# A minibinder for the strands and loop of a YcgL domain

The surface this binder covers is a patch of β-strands bearing aromatic and aliphatic side chains, bordered by a loop rich in positive charge. It belongs to the YcgL domain-containing protein BN874_830011 from Gammaproteobacteria. All structures and binding effects described here are computed, and none has been measured.

Target sequence: MQCAIYKSRRKQDTYLYLATKDDFSHIPDPLLKLIGEPVHVMDLDLSPERKLAREDVAEVLRNLRERGWHLQMPRQDDPLAIRH

Starting minibinder, 75 residues: MTPEEREEAAIQRGYDKVLAIYNTIAPESLSIKELRELIKLIKKLLKKKISKSKRRFLEKVLKEWEDELAYKLAQ

This is the structural model for those sequences.
Amino acid sequence: MQCAIYKSRRKQDTYLYLATKDDFSHIPDPLLKLIGEPVHVMDLDLSPERKLAREDVAEVLRNLRERGWHLQMPRQDDPLAIRH
Amino acid sequence: MTPEEREEAAIQRGYDKVLAIYNTIAPESLSIKELRELIKLIKKLLKKKISKSKRRFLEKVLKEWEDELAYKLAQ
Repeated sequence: MQCAIYKSRRKQDTYLYLATKDDFSHIPDPLLKLIGEPVHVMDLDLSPERKLAREDVAEVLRNLRERGWHLQMPRQDDPLAIRH
Repeated sequence: MTPEEREEAAIQRGYDKVLAIYNTIAPESLSIKELRELIKLIKKLLKKKISKSKRRFLEKVLKEWEDELAYKLAQ
């Protein structure tokens, strides 16, 4: 499945996947406000066999099929990152 | 847009692509062809005037992707 990947201008390490390039029509307005105006970075061919760095590819494919977008945010529950 | 501004924008686009791939695709999922193209991109960026922090990041990613490429070529 082909998708387009955008970076958030406002949130560090935050990426938006779109099933249709430049189609932001299915994204809730509060979410667009949170991440700012997204910047296209690359296109990616996703398959169930591709391993993503931080996401479950099956979940990403499901979201792309069902709502047209997936939002990748930095993990908040990394136990090694929580020191002091 | 001046030639210098155009060059800086191109550097930023290349850096953002490397950063996005690093944060989205596991290195073991990159093909030999993809790794070769990405390594070429990083090496081009390292030849440019970039901040010390961007240089450190790119050097880290370069080592990781070169190690993965070497592993794939040995199989």

The binder's first helix lies across target strand residues K7, Y15, V41 and M42. The binder loop that follows runs past target L44 and K51, and the second helix reaches target R50. Each variant makes one swap in the binder and is compared with the working design, the best sequence up to that point.

## The binder loop and the helix leading into it

I25P changes a loop isoleucine that rests against target L44. The variant ranks worse, and the calculation cannot place it reliably on the target. Proline restricts the backbone and offers less hydrophobic reach, either of which could explain the loss.

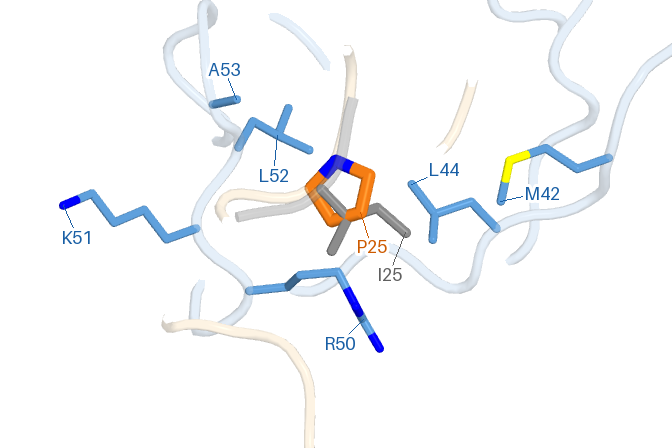
I25P, with the old side chain in gray, the new one in orange, and target residues including L44, R50 and K51 in blue. Dashes in these pictures mark polar contacts in a single prediction; the description keeps to bonds found in a majority of the models.

S29Q lengthens a loop serine that touches target K51 and hydrogen-bonds to its backbone. It comes out far behind in the prediction. No dependable bound arrangement emerges, but a plausible reading is that the two loops pass too closely to admit glutamine.

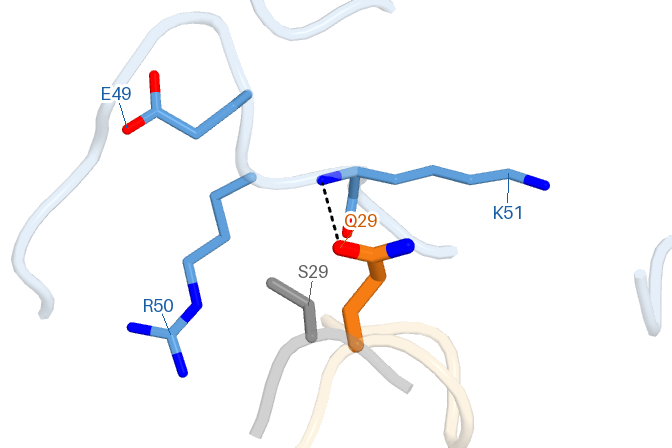
S29Q beside target E49, R50 and K51.

In helix 1, L19I alters a leucine that only grazes target Y15. The calculation disfavors it and leaves its placement uncertain. Isoleucine branches at the β-carbon and generally suits helices less well than leucine, so the cost may lie within the binder.

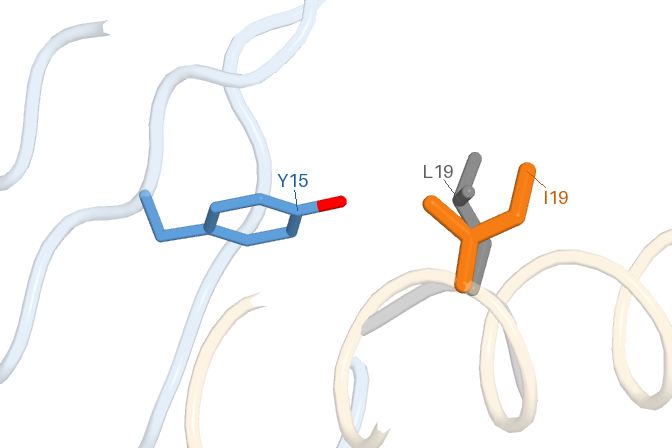
L19I near target Y15.

One turn along, N23Y replaces an asparagine that lies against target Y15 and hydrogen-bonds to it, while its backbone bonds to target Q72. The swap is predicted to be deleterious. There is no trustworthy complex to inspect, though a ring may be too bulky for this small polar site.

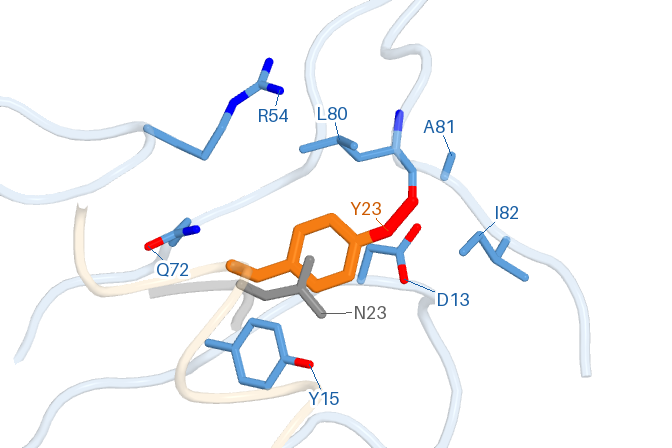
N23Y among target residues including D13, Y15, R54 and Q72.

N23E puts a carboxylate in place of the same amide beside target Y15. This variant ranks worse, again without a well-defined binding mode. Glutamate is longer than asparagine and its charged side chain cannot donate a hydrogen bond, so polarity alone seems insufficient.

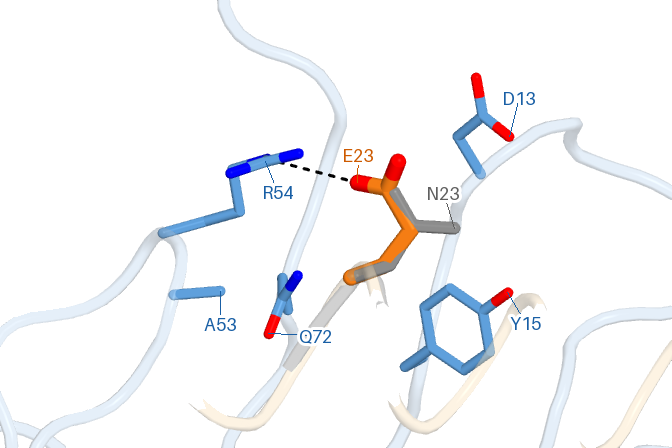
N23E with target D13, Y15, A53, R54 and Q72.

Back in the loop, S29G removes the serine side chain that bonds to the backbone of target K51. The variant is predicted to bind far more tightly and becomes the working design. The contacts of this position with target K51 give way to a backbone hydrogen bond with target R50. Glycine takes little room and allows backbone angles that other residues resist, which probably lets the loop settle more comfortably.

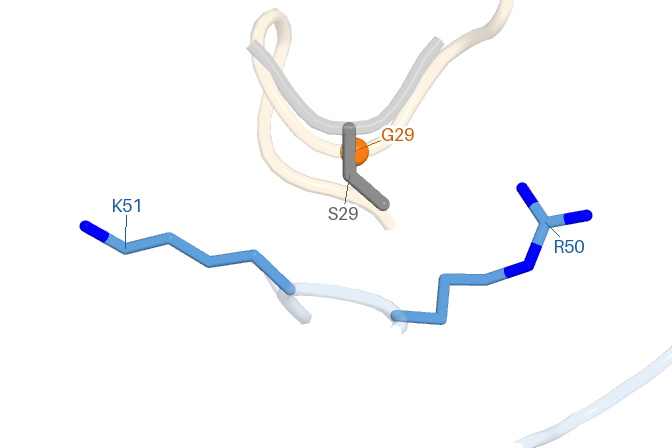
S29G next to target R50 and K51.

## Helix 1 around target Y15

L19E introduces a charge where leucine makes only glancing contact with target Y15. It is predicted to be neutral and is not kept. The glutamate forms a salt bridge with target K7 but sits near the like charge of target D13, and binder D16 stops packing against that lysine. The gain and the costs plausibly cancel.

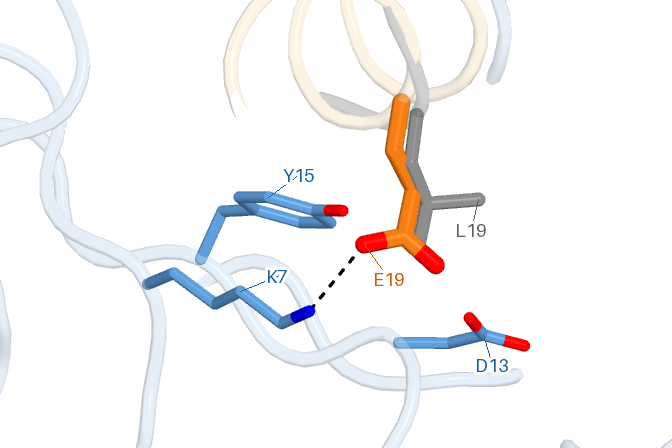
L19E with target K7, D13 and Y15.

N23W replaces an asparagine that, in the working design, hydrogen-bonds to target R54 as well as Y15. It comes out behind in the prediction. The indole touches target D13, Y15, R54, D78 and L80, and the backbone bond to target Q72 survives, but the side-chain hydrogen bonds disappear. Broader contact apparently does not make up for a compact polar fit.

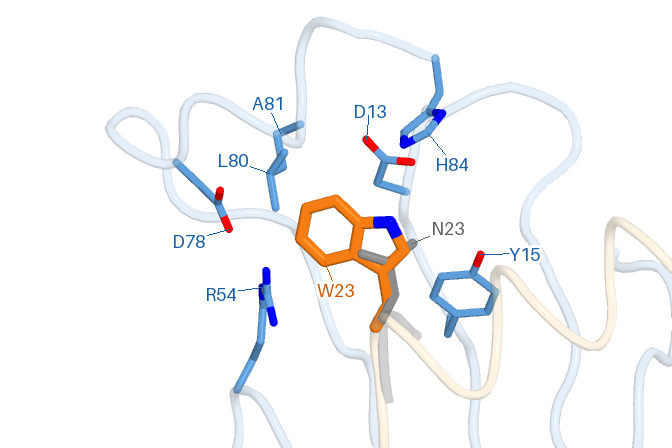
N23W amid target residues including D13, Y15, R54, D78 and L80.

L19I is now made with glycine at binder position 29, again changing the leucine at the fringe of target Y15. The variant ranks worse. Isoleucine likewise skims the tyrosine, and binder D16 loses its packing against target K7. That packing also vanishes in the neutral L19E, so β-branching within the helix is the more consistent explanation.

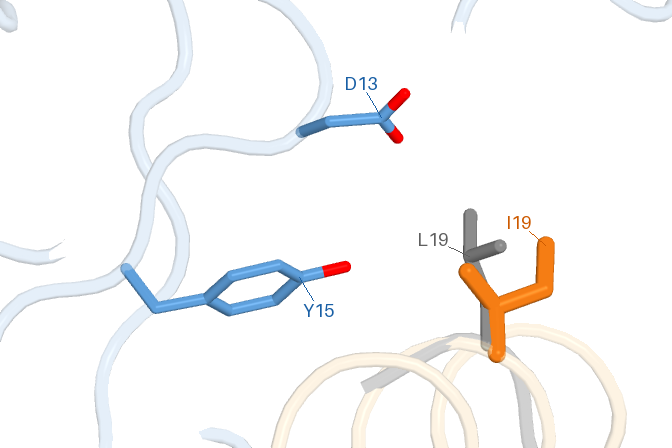
L19I beside target D13 and Y15.

## Around the target's basic loop

In helix 2, E34D shortens the glutamate that forms a salt bridge with target R50. Binding is predicted to be far weaker. Aspartate holds no lasting contact with the target, although binder T24 gains packing against target I5, and binder I25 against target M42. Since the charge is unchanged, the likely problem is reach: the side chain is one methylene too short.

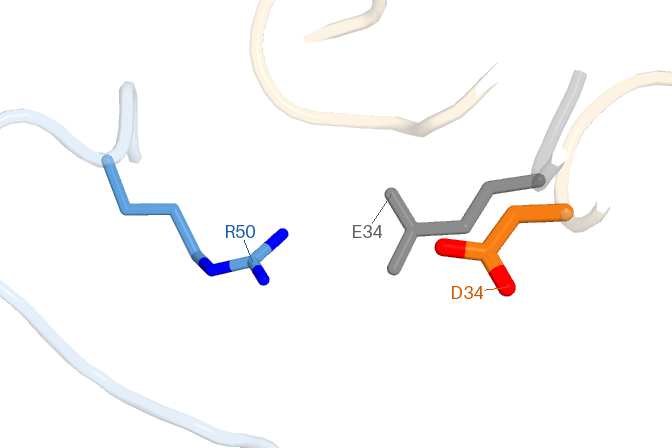
E34D and target R50.

I25W places a large aromatic group where the loop isoleucine meets target L44. It is strongly disfavored by the calculation, which finds no convincing way to seat it. The space between the binder loop and the target is probably too small for an indole.

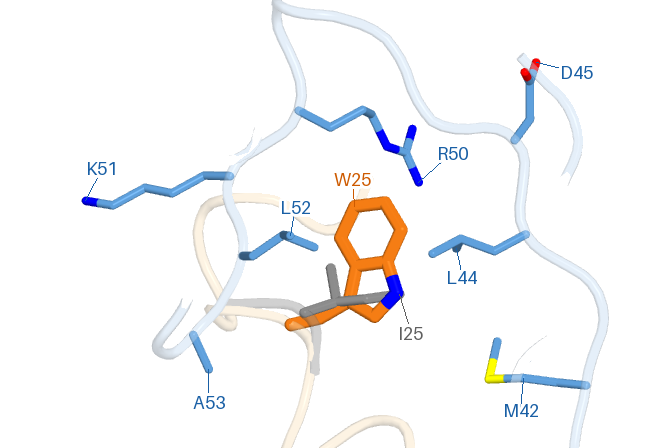
I25W with target residues including M42, L44, R50 and L52.

Next door, A26Y enlarges an alanine that touches target K51 and shares a main-chain hydrogen bond with it. This variant ranks far worse, and its position on the target is unresolved. Such a bond requires the backbones to approach closely, which a tyrosine ring may prevent.

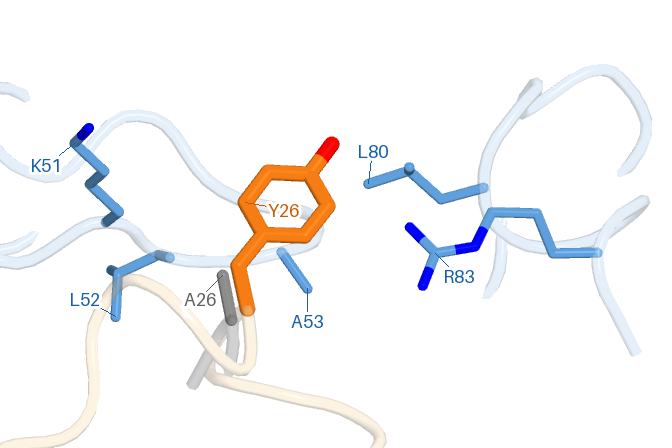
A26Y near target K51, L52, A53, L80 and R83.

## The end of helix 1

N23Y, this time in the design carrying S29G, exchanges the asparagine bonded to target Y15 and R54 for tyrosine. The prediction puts it far behind. The ring lies against target D13, Y15 and R54 and the backbone still bonds to target Q72, but the side-chain hydrogen bonds are gone. Tyrosine, tryptophan and glutamate are all larger than asparagine, suggesting a site that suits a short polar group.

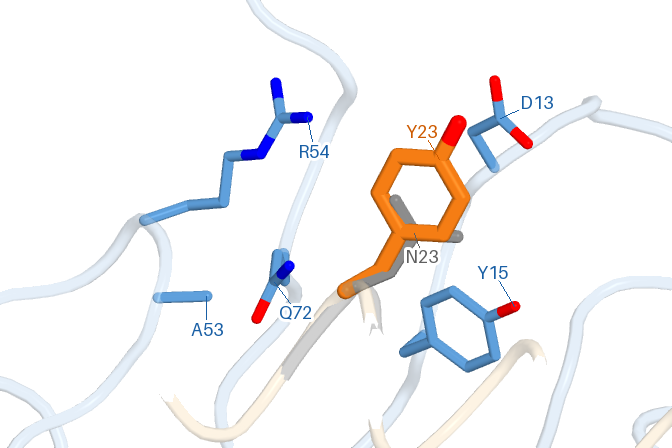
N23Y with target D13, Y15, A53, R54 and Q72.

T24I changes a threonine that sits against target Y15 and Y17 and makes a main-chain hydrogen bond with target A53. The swap is predicted to be beneficial and joins S29G in the working design. Isoleucine keeps those contacts and also reaches target I5. Both residues are β-branched, so trading a hydroxyl for more hydrocarbon probably fills this hydrophobic patch at no added cost to the helix. Binder N23 loses its hydrogen bond to target Y15, which suggests that this bond alone does not explain the preference for asparagine.

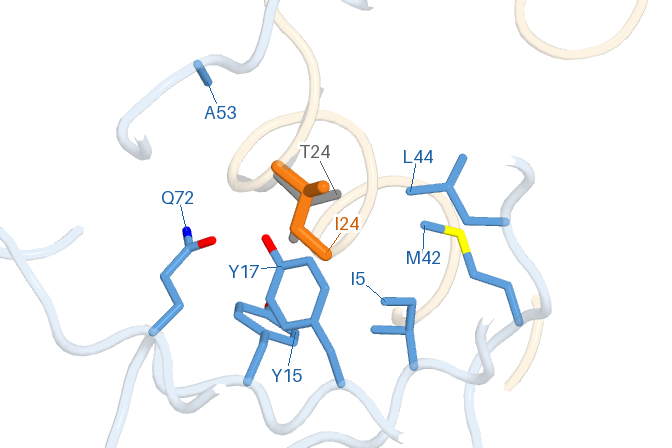
T24I among target residues including I5, Y15, Y17 and A53.

## The binder loop and the strand bearing target M42 and L44

G29E adds an acidic side chain to the glycine whose backbone bonds to target R50. The variant is predicted to bind far more weakly. The glutamate leans on target K51, and binder E28 gains a salt bridge to that lysine. However, binder D16 loses its salt bridge to target K7, binder I25 leaves target L44, and binder A26 loses its main-chain bond to target K51. A side chain here seems to shift the binder enough to outweigh any attraction to the basic loop.

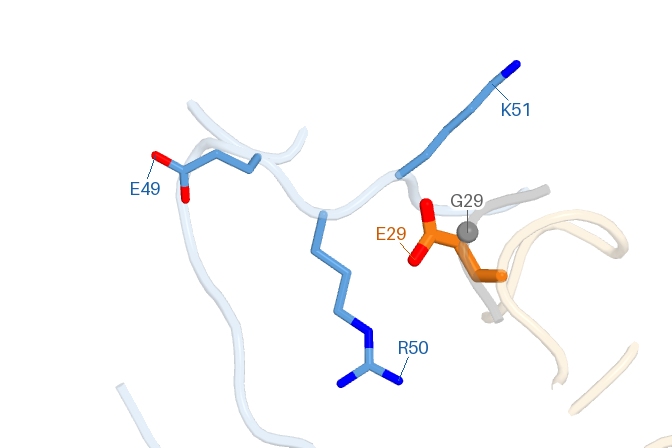
G29E beside target E49, R50 and K51.

G29Q puts an uncharged side chain of similar length on that same glycine next to target R50. It ranks far worse and yields no reliable picture of the complex. Alongside the serine and glutamate results, this points to size or backbone freedom, more than charge, as the constraint.

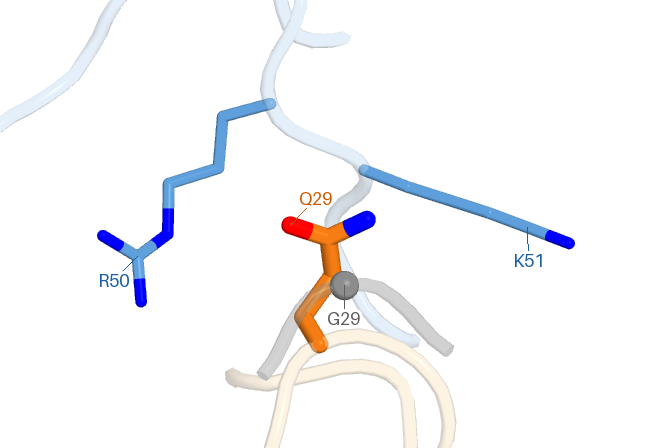
G29Q with target R50 and K51.

I25M substitutes a flexible, unbranched chain for the isoleucine, which at this stage touches target L44 and R50. The calculation disfavors it. Methionine meets the same residues, so the contacts do not explain the difference, though isoleucine's stiffer shape may fit better.

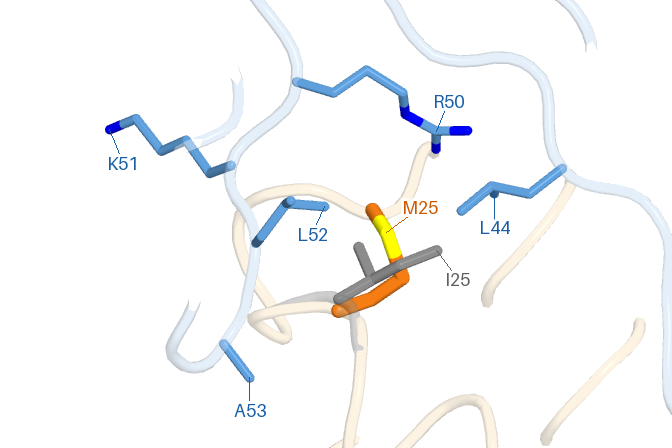
I25M near target residues including L44, R50 and K51.

In helix 1, I21A trims an isoleucine that rests on target M42. It comes out ahead in the prediction and is carried forward. Alanine scarcely reaches the methionine, so no new contact accounts for the gain. It may relieve crowding or stabilize the helix.

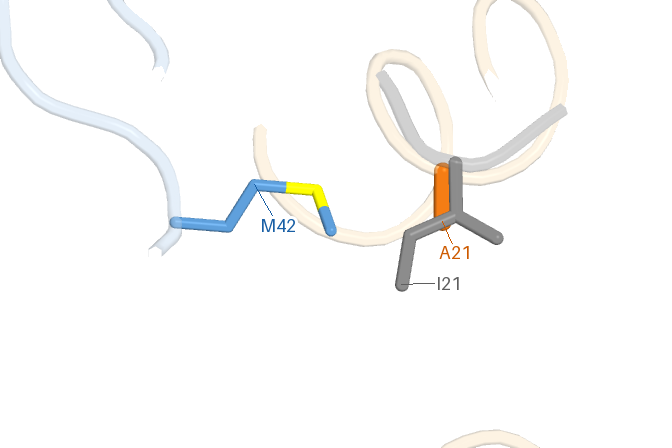
I21A next to target M42.

## The interface as a whole

The best design of the series is I21A+T24I+S29G. It ranks far better than the start, and its modelled interface is well defined.

Final sequence: MTPEEREEAAIQRGYDKVLAAYNIIAPEGLSIKELRELIKLIKKLLKKKISKSKRRFLEKVLKEWEDELAYKLAQ

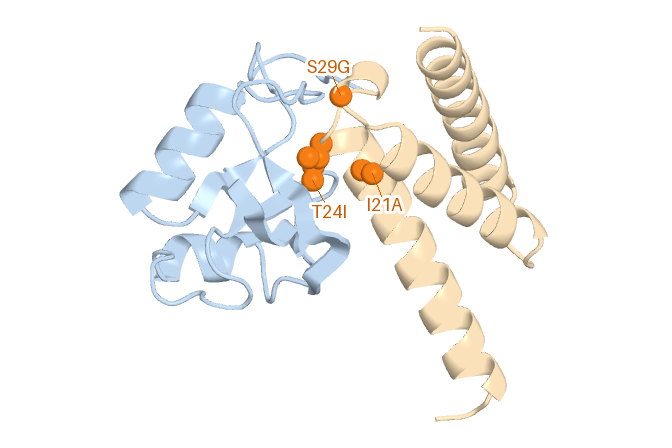
The final complex, with the target in pale blue, the binder in pale orange, and side chains that differ from the start as orange spheres.

Over the target's strands, the predictions favor hydrophobic side chains of moderate size: isoleucine at binder position 24 against target I5, Y15 and Y17, and isoleucine at 25 against target L44. They prefer alanine to isoleucine at binder position 21, and a compact asparagine at 23. Binder A20 also packs against target Y15 and V41, though no variant tests it.

Along the target's basic loop, the predictions favor close backbone contact, with binder I24, A26 and G29 hydrogen-bonding to target A53, K51 and R50 respectively. This appears to call for a small residue at 26 and glycine at 29. Salt bridges flank the site: binder E34 seems to need its full length to reach target R50, and binder D16, left unvaried, pairs with target K7.

The binder changes to avoid, according to the calculation, are aromatic bulk at 23, 25 or 26, glutamate at 23, proline or methionine at 25, long side chains at 29, isoleucine at 19 and a shortened acid at 34.